Designing a nanobody against a DUF4377 protein

The target is a DUF4377 domain-containing protein from cyanobacteria (Cyanophyceae), and the sequence used may be just one domain of it.

Target sequence: MLSALLGLGTVAIAACTAPEESAETSPDAEIVTLYVGPEKVECVGVAPQQCLQVRYSLADEYELFYSSINGFNYEPGYEYELIVQKTPVENPPADASSIEWTLVDVGSQTPAETNP

Starting nanobody, a VHH of 125 residues: QVQLQESGGGTVQPGGSLKLSCSAAPEIASRIKIMGWFRQAPGQEREFVAGILRSGSRTYYADSVKGRFTISRDNAMNAVYLQMNSVKAEDTAVYYCAAAERVSRVSRPEDYDYWGQGTQVTVSS

Here is the predicted structure of the unmutated complex.
Amino acid sequence: MLSALLGLGTVAIAACTAPEESAETSPDAEIVTLYVGPEKVECVGVAPQQCLQVRYSLADEYELFYSSINGFNYEPGYEYELIVQKTPVENPPADASSIEWTLVDVGSQTPAETNP
Amino acid sequence: QVQLQESGGGTVQPGGSLKLSCSAAPEIASRIKIMGWFRQAPGQEREFVAGILRSGSRTYYADSVKGRFTISRDNAMNAVYLQMNSVKAEDTAVYYCAAAERVSRVSRPEDYDYWGQGTQVTVSS
């Protein structure tokens, strides 16, 4: 007398991928404070594009920034103080940037003063 | 006026532990973006030990202390701590708390705007 077994067990294997954003950064990494203005402007790099306006000190005038900042969700109308990391790109393509810019921290995000 | 105040220095045996503390005065606290620790042994240049962003999202360590020292912060007190474990004779130095309003390179002492008076750590058997 053979009983048919009926075992309906769904074993959900939870894949614990530990995506690891290291909270630890080399102290030799080039990190800069970048002040970002409240609007992009049209500019021409390799092709027509929209550029952030940035300055490296509050005493400086804004200048055009032709790169993008990885992880930065720009919203017009704010003045930003960012901490960003510069990473050299090894053997960059001929017409590509030799520097990769990555957001480390948003120091401040302040609405630009407007009187519409 | 005292803008950064260290404490916790002293004598410790090799392999032992010590915790340093540093607090920022209220009048500078809102402007600080990074706090950290430097150290200087007699006859040597001041060297970076550890740093932490105001948000706490990033920590930085000199290679010579990785795995042995841990930096942390207390948001309510505008304070940072350096937990020193498995200390070595080479860790003997005056330890300085430092803070900056802008970050450039965390290991560069010339980029720091505020400095404490220093606290002596001596590792001896």

The site combines target strands, including Ile31, Thr33, Glu81, Ile83 and Thr102 to Gly107, with loops, chiefly the stretch from Ser22 to Glu30. Numbering is sequential along each chain rather than by an antibody scheme. All structures and binding effects described here are computed, not measured.

Trial 1. S107M replaces a small hydroxyl side chain in the binder's CDR3 with a longer, nonpolar one. The starting design cannot be placed reliably on the target, so the serine has no known partners. When S107M is introduced, the complex is predicted to be weaker. The variant's placement is also uncertain, leaving no contacts to explain why.

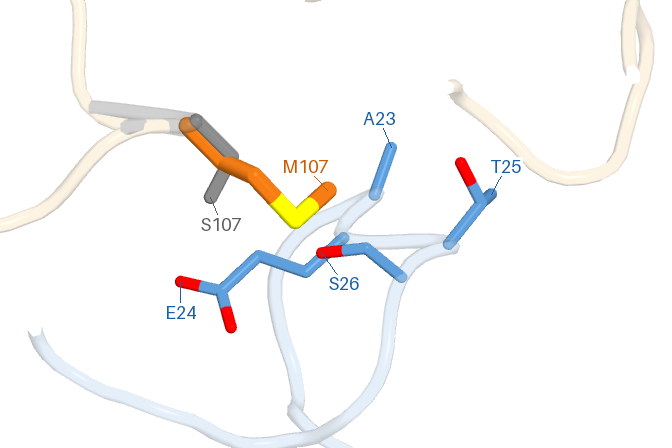
S107M near target Ala23 to Ser26, with the old binder laid onto the new pose, the old side chain gray, the new one orange and target residues blue. Only one of the repeated predictions is pictured each time, with dashes for its possible hydrogen bonds; the discussion ignores those that don't recur across predictions.

Trial 2. S107E gives the same serine's position a negative charge. Against the target, this variant is predicted to perform worse than the starting design, and it finds no dependable pose. Both replacements are larger than serine, so room may be limited here.

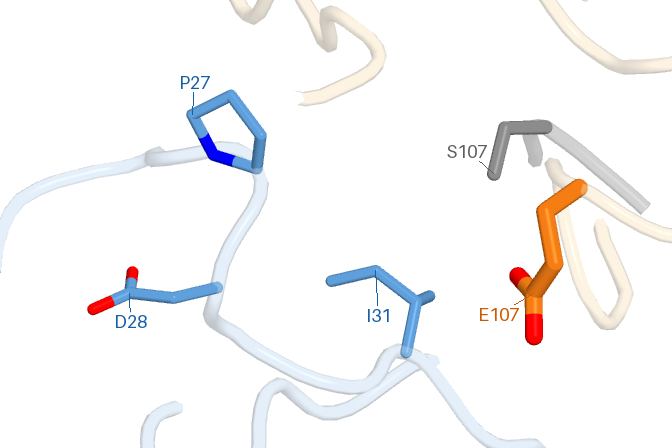
S107E with target Pro27, Asp28 and Ile31.

Trial 3. T59N+R105Y puts an amide in CDR2 and trades a CDR3 charge for an aromatic ring. Neither original residue has established contacts. If the pair goes ahead, the starting design is expected to remain the better binder. The pose stays unresolved, and neither change can be singled out.

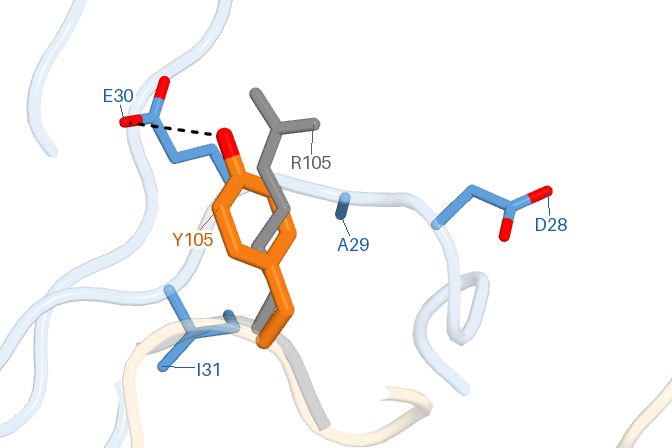
R105Y with target Asp28 to Ile31.

Trial 4. Y60L+S104F removes a ring from CDR2 and adds one to CDR3, again at positions with unknown partners. With these changes, predicted binding goes down. No trustworthy interface emerges to show which is responsible.

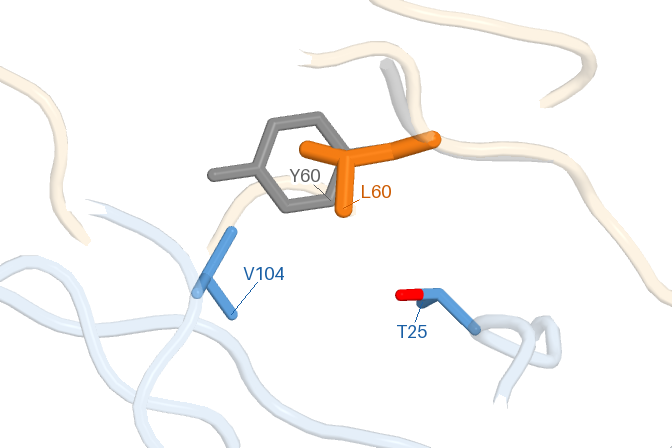
Y60L with target Thr25 and Val104, the old binder laid onto the new pose.

Trial 5. R58E reverses the charge of a CDR2 arginine whose contacts are undefined. When it is introduced, the modelled complex is weaker and still lacks a settled pose. The target is rich in acidic residues, so charge repulsion is one possible cause.

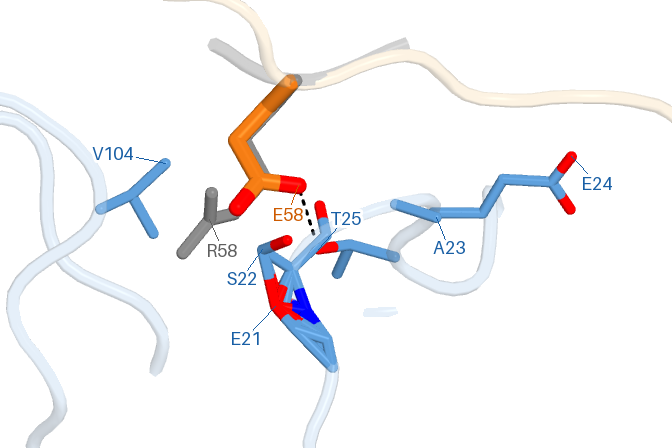
R58E with target Glu21 to Thr25 and Val104.

Trial 6. S57G+R58Y makes the CDR2 backbone more flexible and swaps the same arginine for a ring. Neither old side chain has a known partner. The variant is predicted to perform worse than the starting design, with no reliable geometry to separate the two effects.

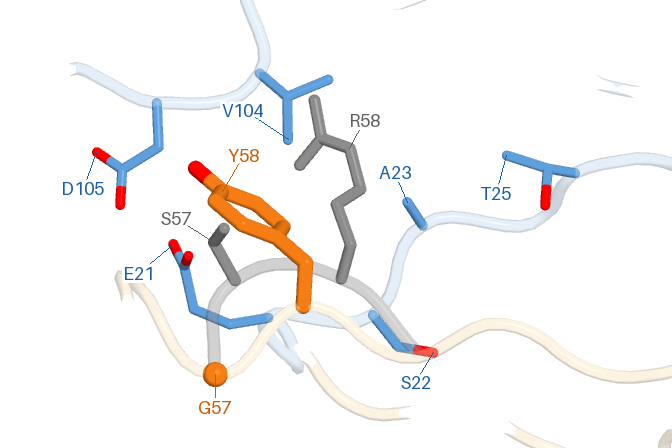
S57G+R58Y with target Glu21 to Ala23, Thr25, Val104 and Asp105.

Trial 7. R58Y now replaces that arginine alone. If it goes ahead, the starting design is again expected to bind better. The pose remains uncertain, but an acidic and a neutral replacement have now both lost ground, suggesting that arginine's charge or reach is useful.

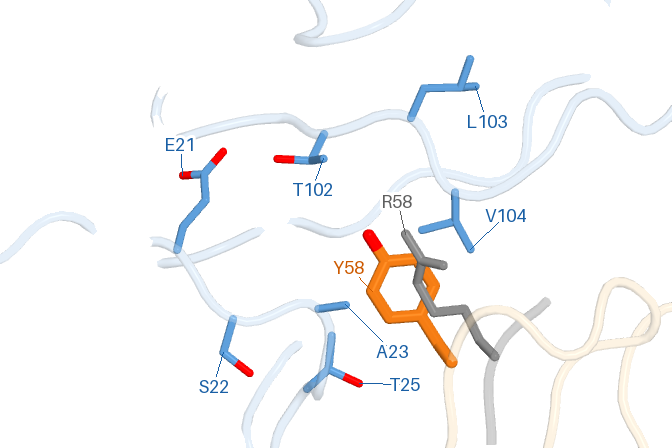
R58Y with target Glu21 to Ala23, Thr25 and Thr102 to Val104.

Trial 8. S57P+Y60R stiffens CDR2 and exchanges its ring for a positive charge, at two positions with no assigned contacts. Computed binding goes down, and the binder still has no clear placement. Adding positive charge evidently does not guarantee a predicted gain against this acidic target.

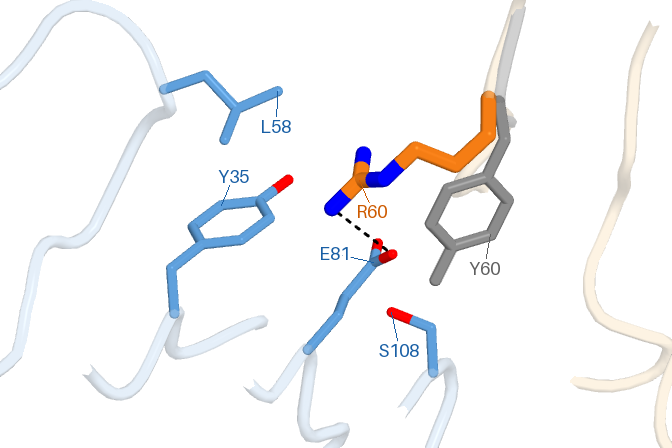
Y60R with target Tyr35, Leu58, Glu81 and Ser108, the old binder laid onto the new pose.

Trial 9. K33R+Y60F exchanges lysine for arginine in CDR1 and removes the hydroxyl from the CDR2 tyrosine. Neither old residue has defined partners. When the pair is introduced, the predicted complex is tighter, and a credible pose appears. Binder Arg33 forms a salt bridge with target Glu81 and rests against target Gly107, while binder Phe60 lies against target Thr25 and Ile31. Charge pairing and a more hydrophobic ring could both help, though their shares are unknown. Both changes are carried forward in the best design so far.

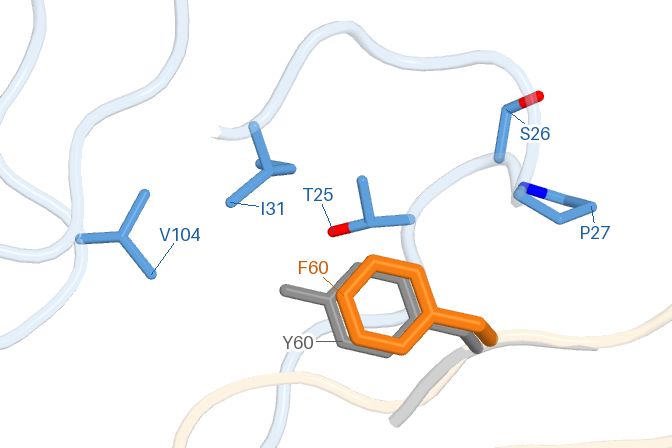
Y60F with target Thr25 to Pro27, Ile31 and Val104.

Trial 10. S57L places a branched hydrophobic side chain in CDR2, where the serine makes a backbone-to-backbone hydrogen bond with target Ala23. The variant is predicted to perform on par with the best design so far. The leucine finds no lasting partner, and the binder's CDR2 loses contacts with target Ser22, Ala23 and Thr25. Meanwhile binder Leu53 meets target Asp105, and binder Arg58 and Ser107 hydrogen-bond to the backbone of target Val104 and Pro27, respectively. Gains and losses seem to cancel, and the change is not kept.

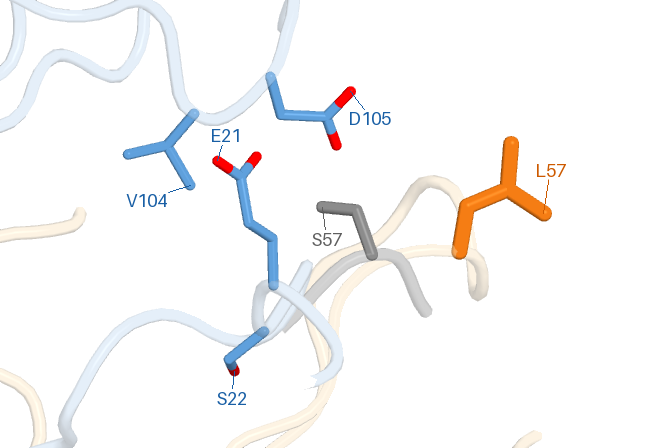
S57L with target Glu21, Ser22, Val104 and Asp105.

Trial 11. S57G+S107R alters that same CDR2 serine, bonded to target Ala23, and the CDR3 serine that grazes target Pro27 and Asp28. If the pair goes ahead, the best design so far is expected to be the far better binder. The variant loses its defined pose. A looser CDR2 or crowding by the arginine could be responsible.

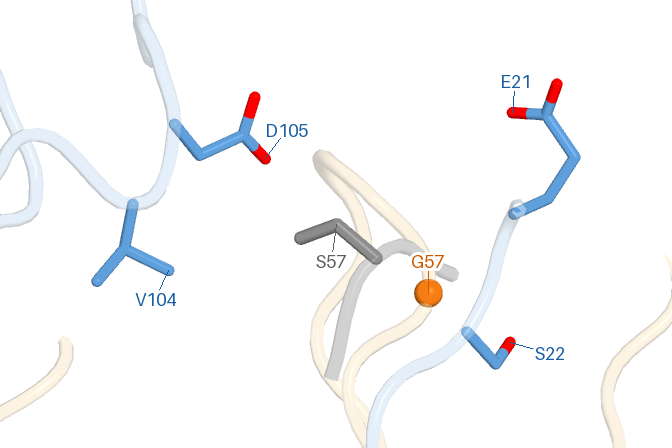
S57G with target Glu21, Ser22, Val104 and Asp105, the variant laid onto the earlier design's pose.

Trial 12. L53E puts a carboxylate in place of a CDR2 leucine that only brushes target Val104. Predicted binding goes down sharply, and the placement becomes unreliable. A negative charge is probably a poor neighbour for the nonpolar target Val104 and the acidic Asp105 beside it.

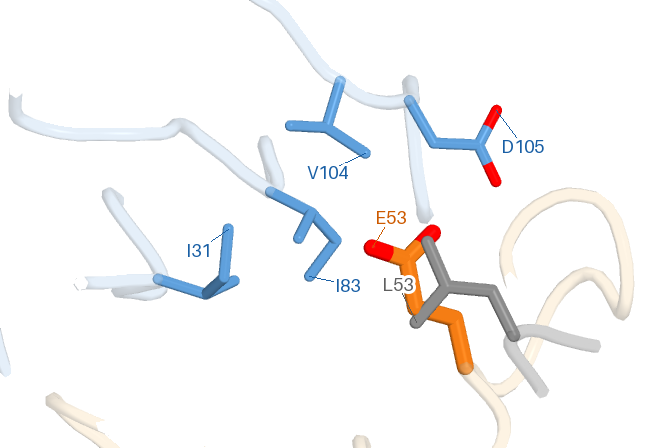
L53E with target Ile31, Ile83, Val104 and Asp105.

Trial 13. V103G removes a CDR3 side chain that nestles against target Ile31 and Ile83, at a position whose backbone hydrogen-bonds to target Thr33. When it is introduced, the modelled complex is much weaker, with no dependable pose. Glycine likely gives up the hydrophobic contact and loosens the backbone that makes those bonds.

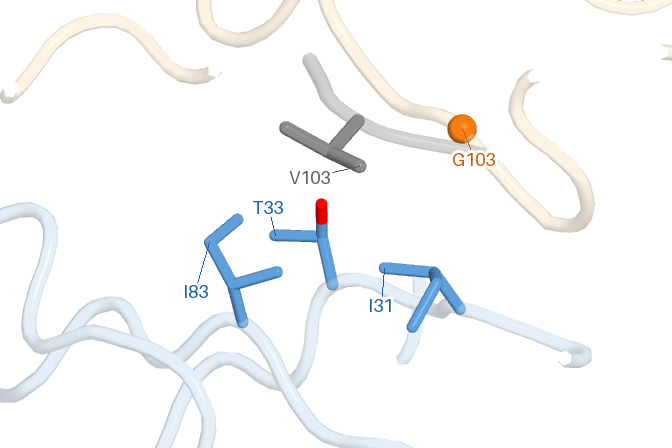
V103G with target Ile31, Thr33 and Ile83.

Trial 14. L53Y offers a large aromatic side chain in place of the CDR2 leucine that brushes target Val104. The variant is predicted to perform far better than the best design so far. Binder Tyr53 lies across target Ile83, Val104 and Asp105, and the pose shifts. CDR2 lets go of target Ser22 and Ala23, while binder Arg58 hydrogen-bonds to the backbone of target Leu103 and binder Phe60 reaches target Ser26 and Val104. The ring probably covers a largely nonpolar patch that leucine underfills and glutamate does not suit. L53Y is carried forward.

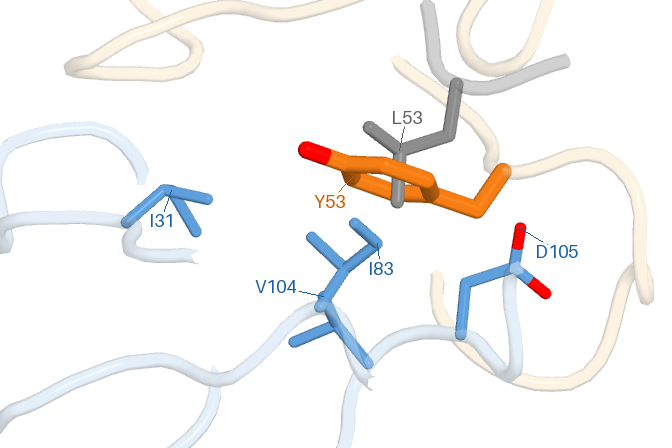
L53Y with target Ile31, Ile83, Val104 and Asp105.

Trial 15. V106M+S107Y enlarges two CDR3 residues, both of which hydrogen-bond to the backbone of target Pro27 and sit against it. The valine also touches target Ile31, and the serine hydrogen-bonds to target Asp28. If the pair goes ahead, the best design so far is expected to bind far better than the variant, which has no reliable pose. Extra bulk may disrupt this close fit, though neither change is isolated.

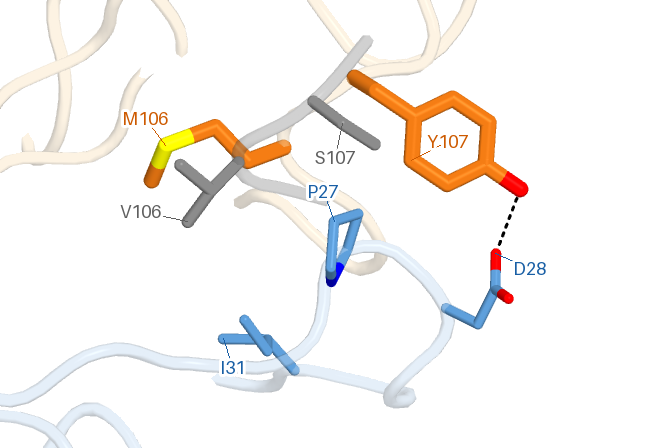
V106M+S107Y with target Pro27, Asp28 and Ile31.

Trial 16. S57L returns, now alongside binder Tyr53, where the CDR2 serine has no persistent target contact. With this change, predicted binding goes up. Binder Leu57 settles against target Leu103, and binder Arg58 gains contact with target Thr25. Unlike in trial 10, there is no bond to target Ala23 to lose, and the shifted pose apparently brings a hydrophobic partner within reach. The change is kept.

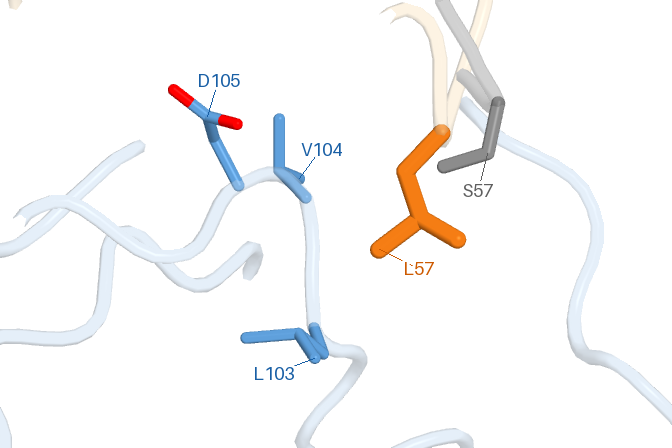
S57L with target Leu103, Val104 and Asp105.

Trial 17. T59S+S104P trims a methyl group from CDR2 and puts proline into CDR3. The threonine's backbone hydrogen-bonds to target Thr25, and the serine's backbone pairs with that of target Ile31. When the pair is introduced, the predicted complex is much weaker and its pose is no longer secure. Proline lacks a backbone NH and restricts the chain, so it may break the pairing, but T59S could also contribute.

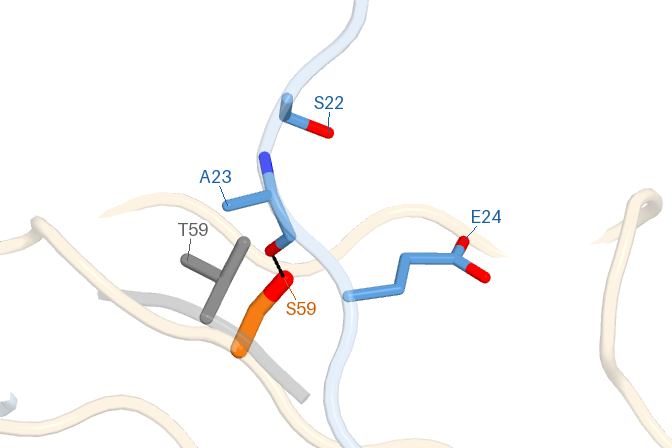
T59S with target Ser22 to Glu24.

The best design overall comes from trial 16 and carries K33R+L53Y+S57L+Y60F. It is predicted to bind far better than the start, with moderate confidence in the modelled interface.

Final sequence: QVQLQESGGGTVQPGGSLKLSCSAAPEIASRIRIMGWFRQAPGQEREFVAGIYRSGLRTFYADSVKGRFTISRDNAMNAVYLQMNSVKAEDTAVYYCAAAERVSRVSRPEDYDYWGQGTQVTVSS

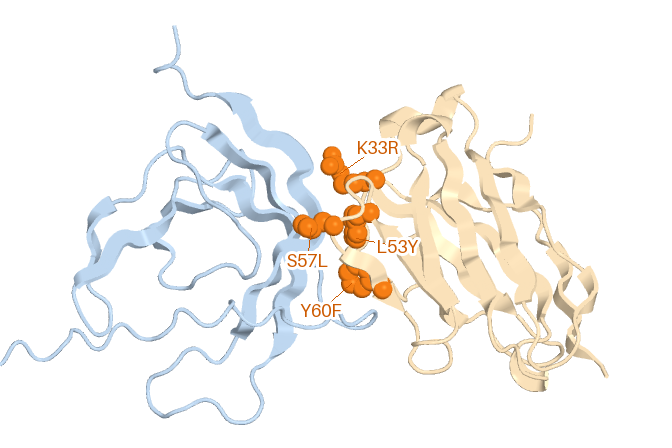
The whole final complex, with the target pale blue, the binder pale orange and side chains that differ from the start as orange spheres.

The predictions favor a binder that covers the target's hydrophobic strand residues. An aromatic ring at binder position 53 spans target Ile83, Val104 and Asp105, and with it in place, leucine at 57 reaches target Leu103. Binder Phe60 bridges target Val104 and the loop from Thr25 to Pro27. Binder Arg58 also links strand and loop, while binder Ser55 hydrogen-bonds to target Asp105. Binder Arg33 touches target Gly107, although its earlier salt bridge is absent from the final model.

Along the target's Pro27, Asp28 and Ile31, the predictions favor keeping binder residues 104 to 107 and their backbone hydrogen bonds, with compact valine at 106 and serine at 107. Binder Val103 is also worth keeping, though its contacts belong to an earlier pose. The predictions disfavor glutamate at binder positions 53 and 58, tyrosine at 58, glycine at 103 and larger side chains at 107. Proline at 104 is suspect too, but is only tried as part of a pair.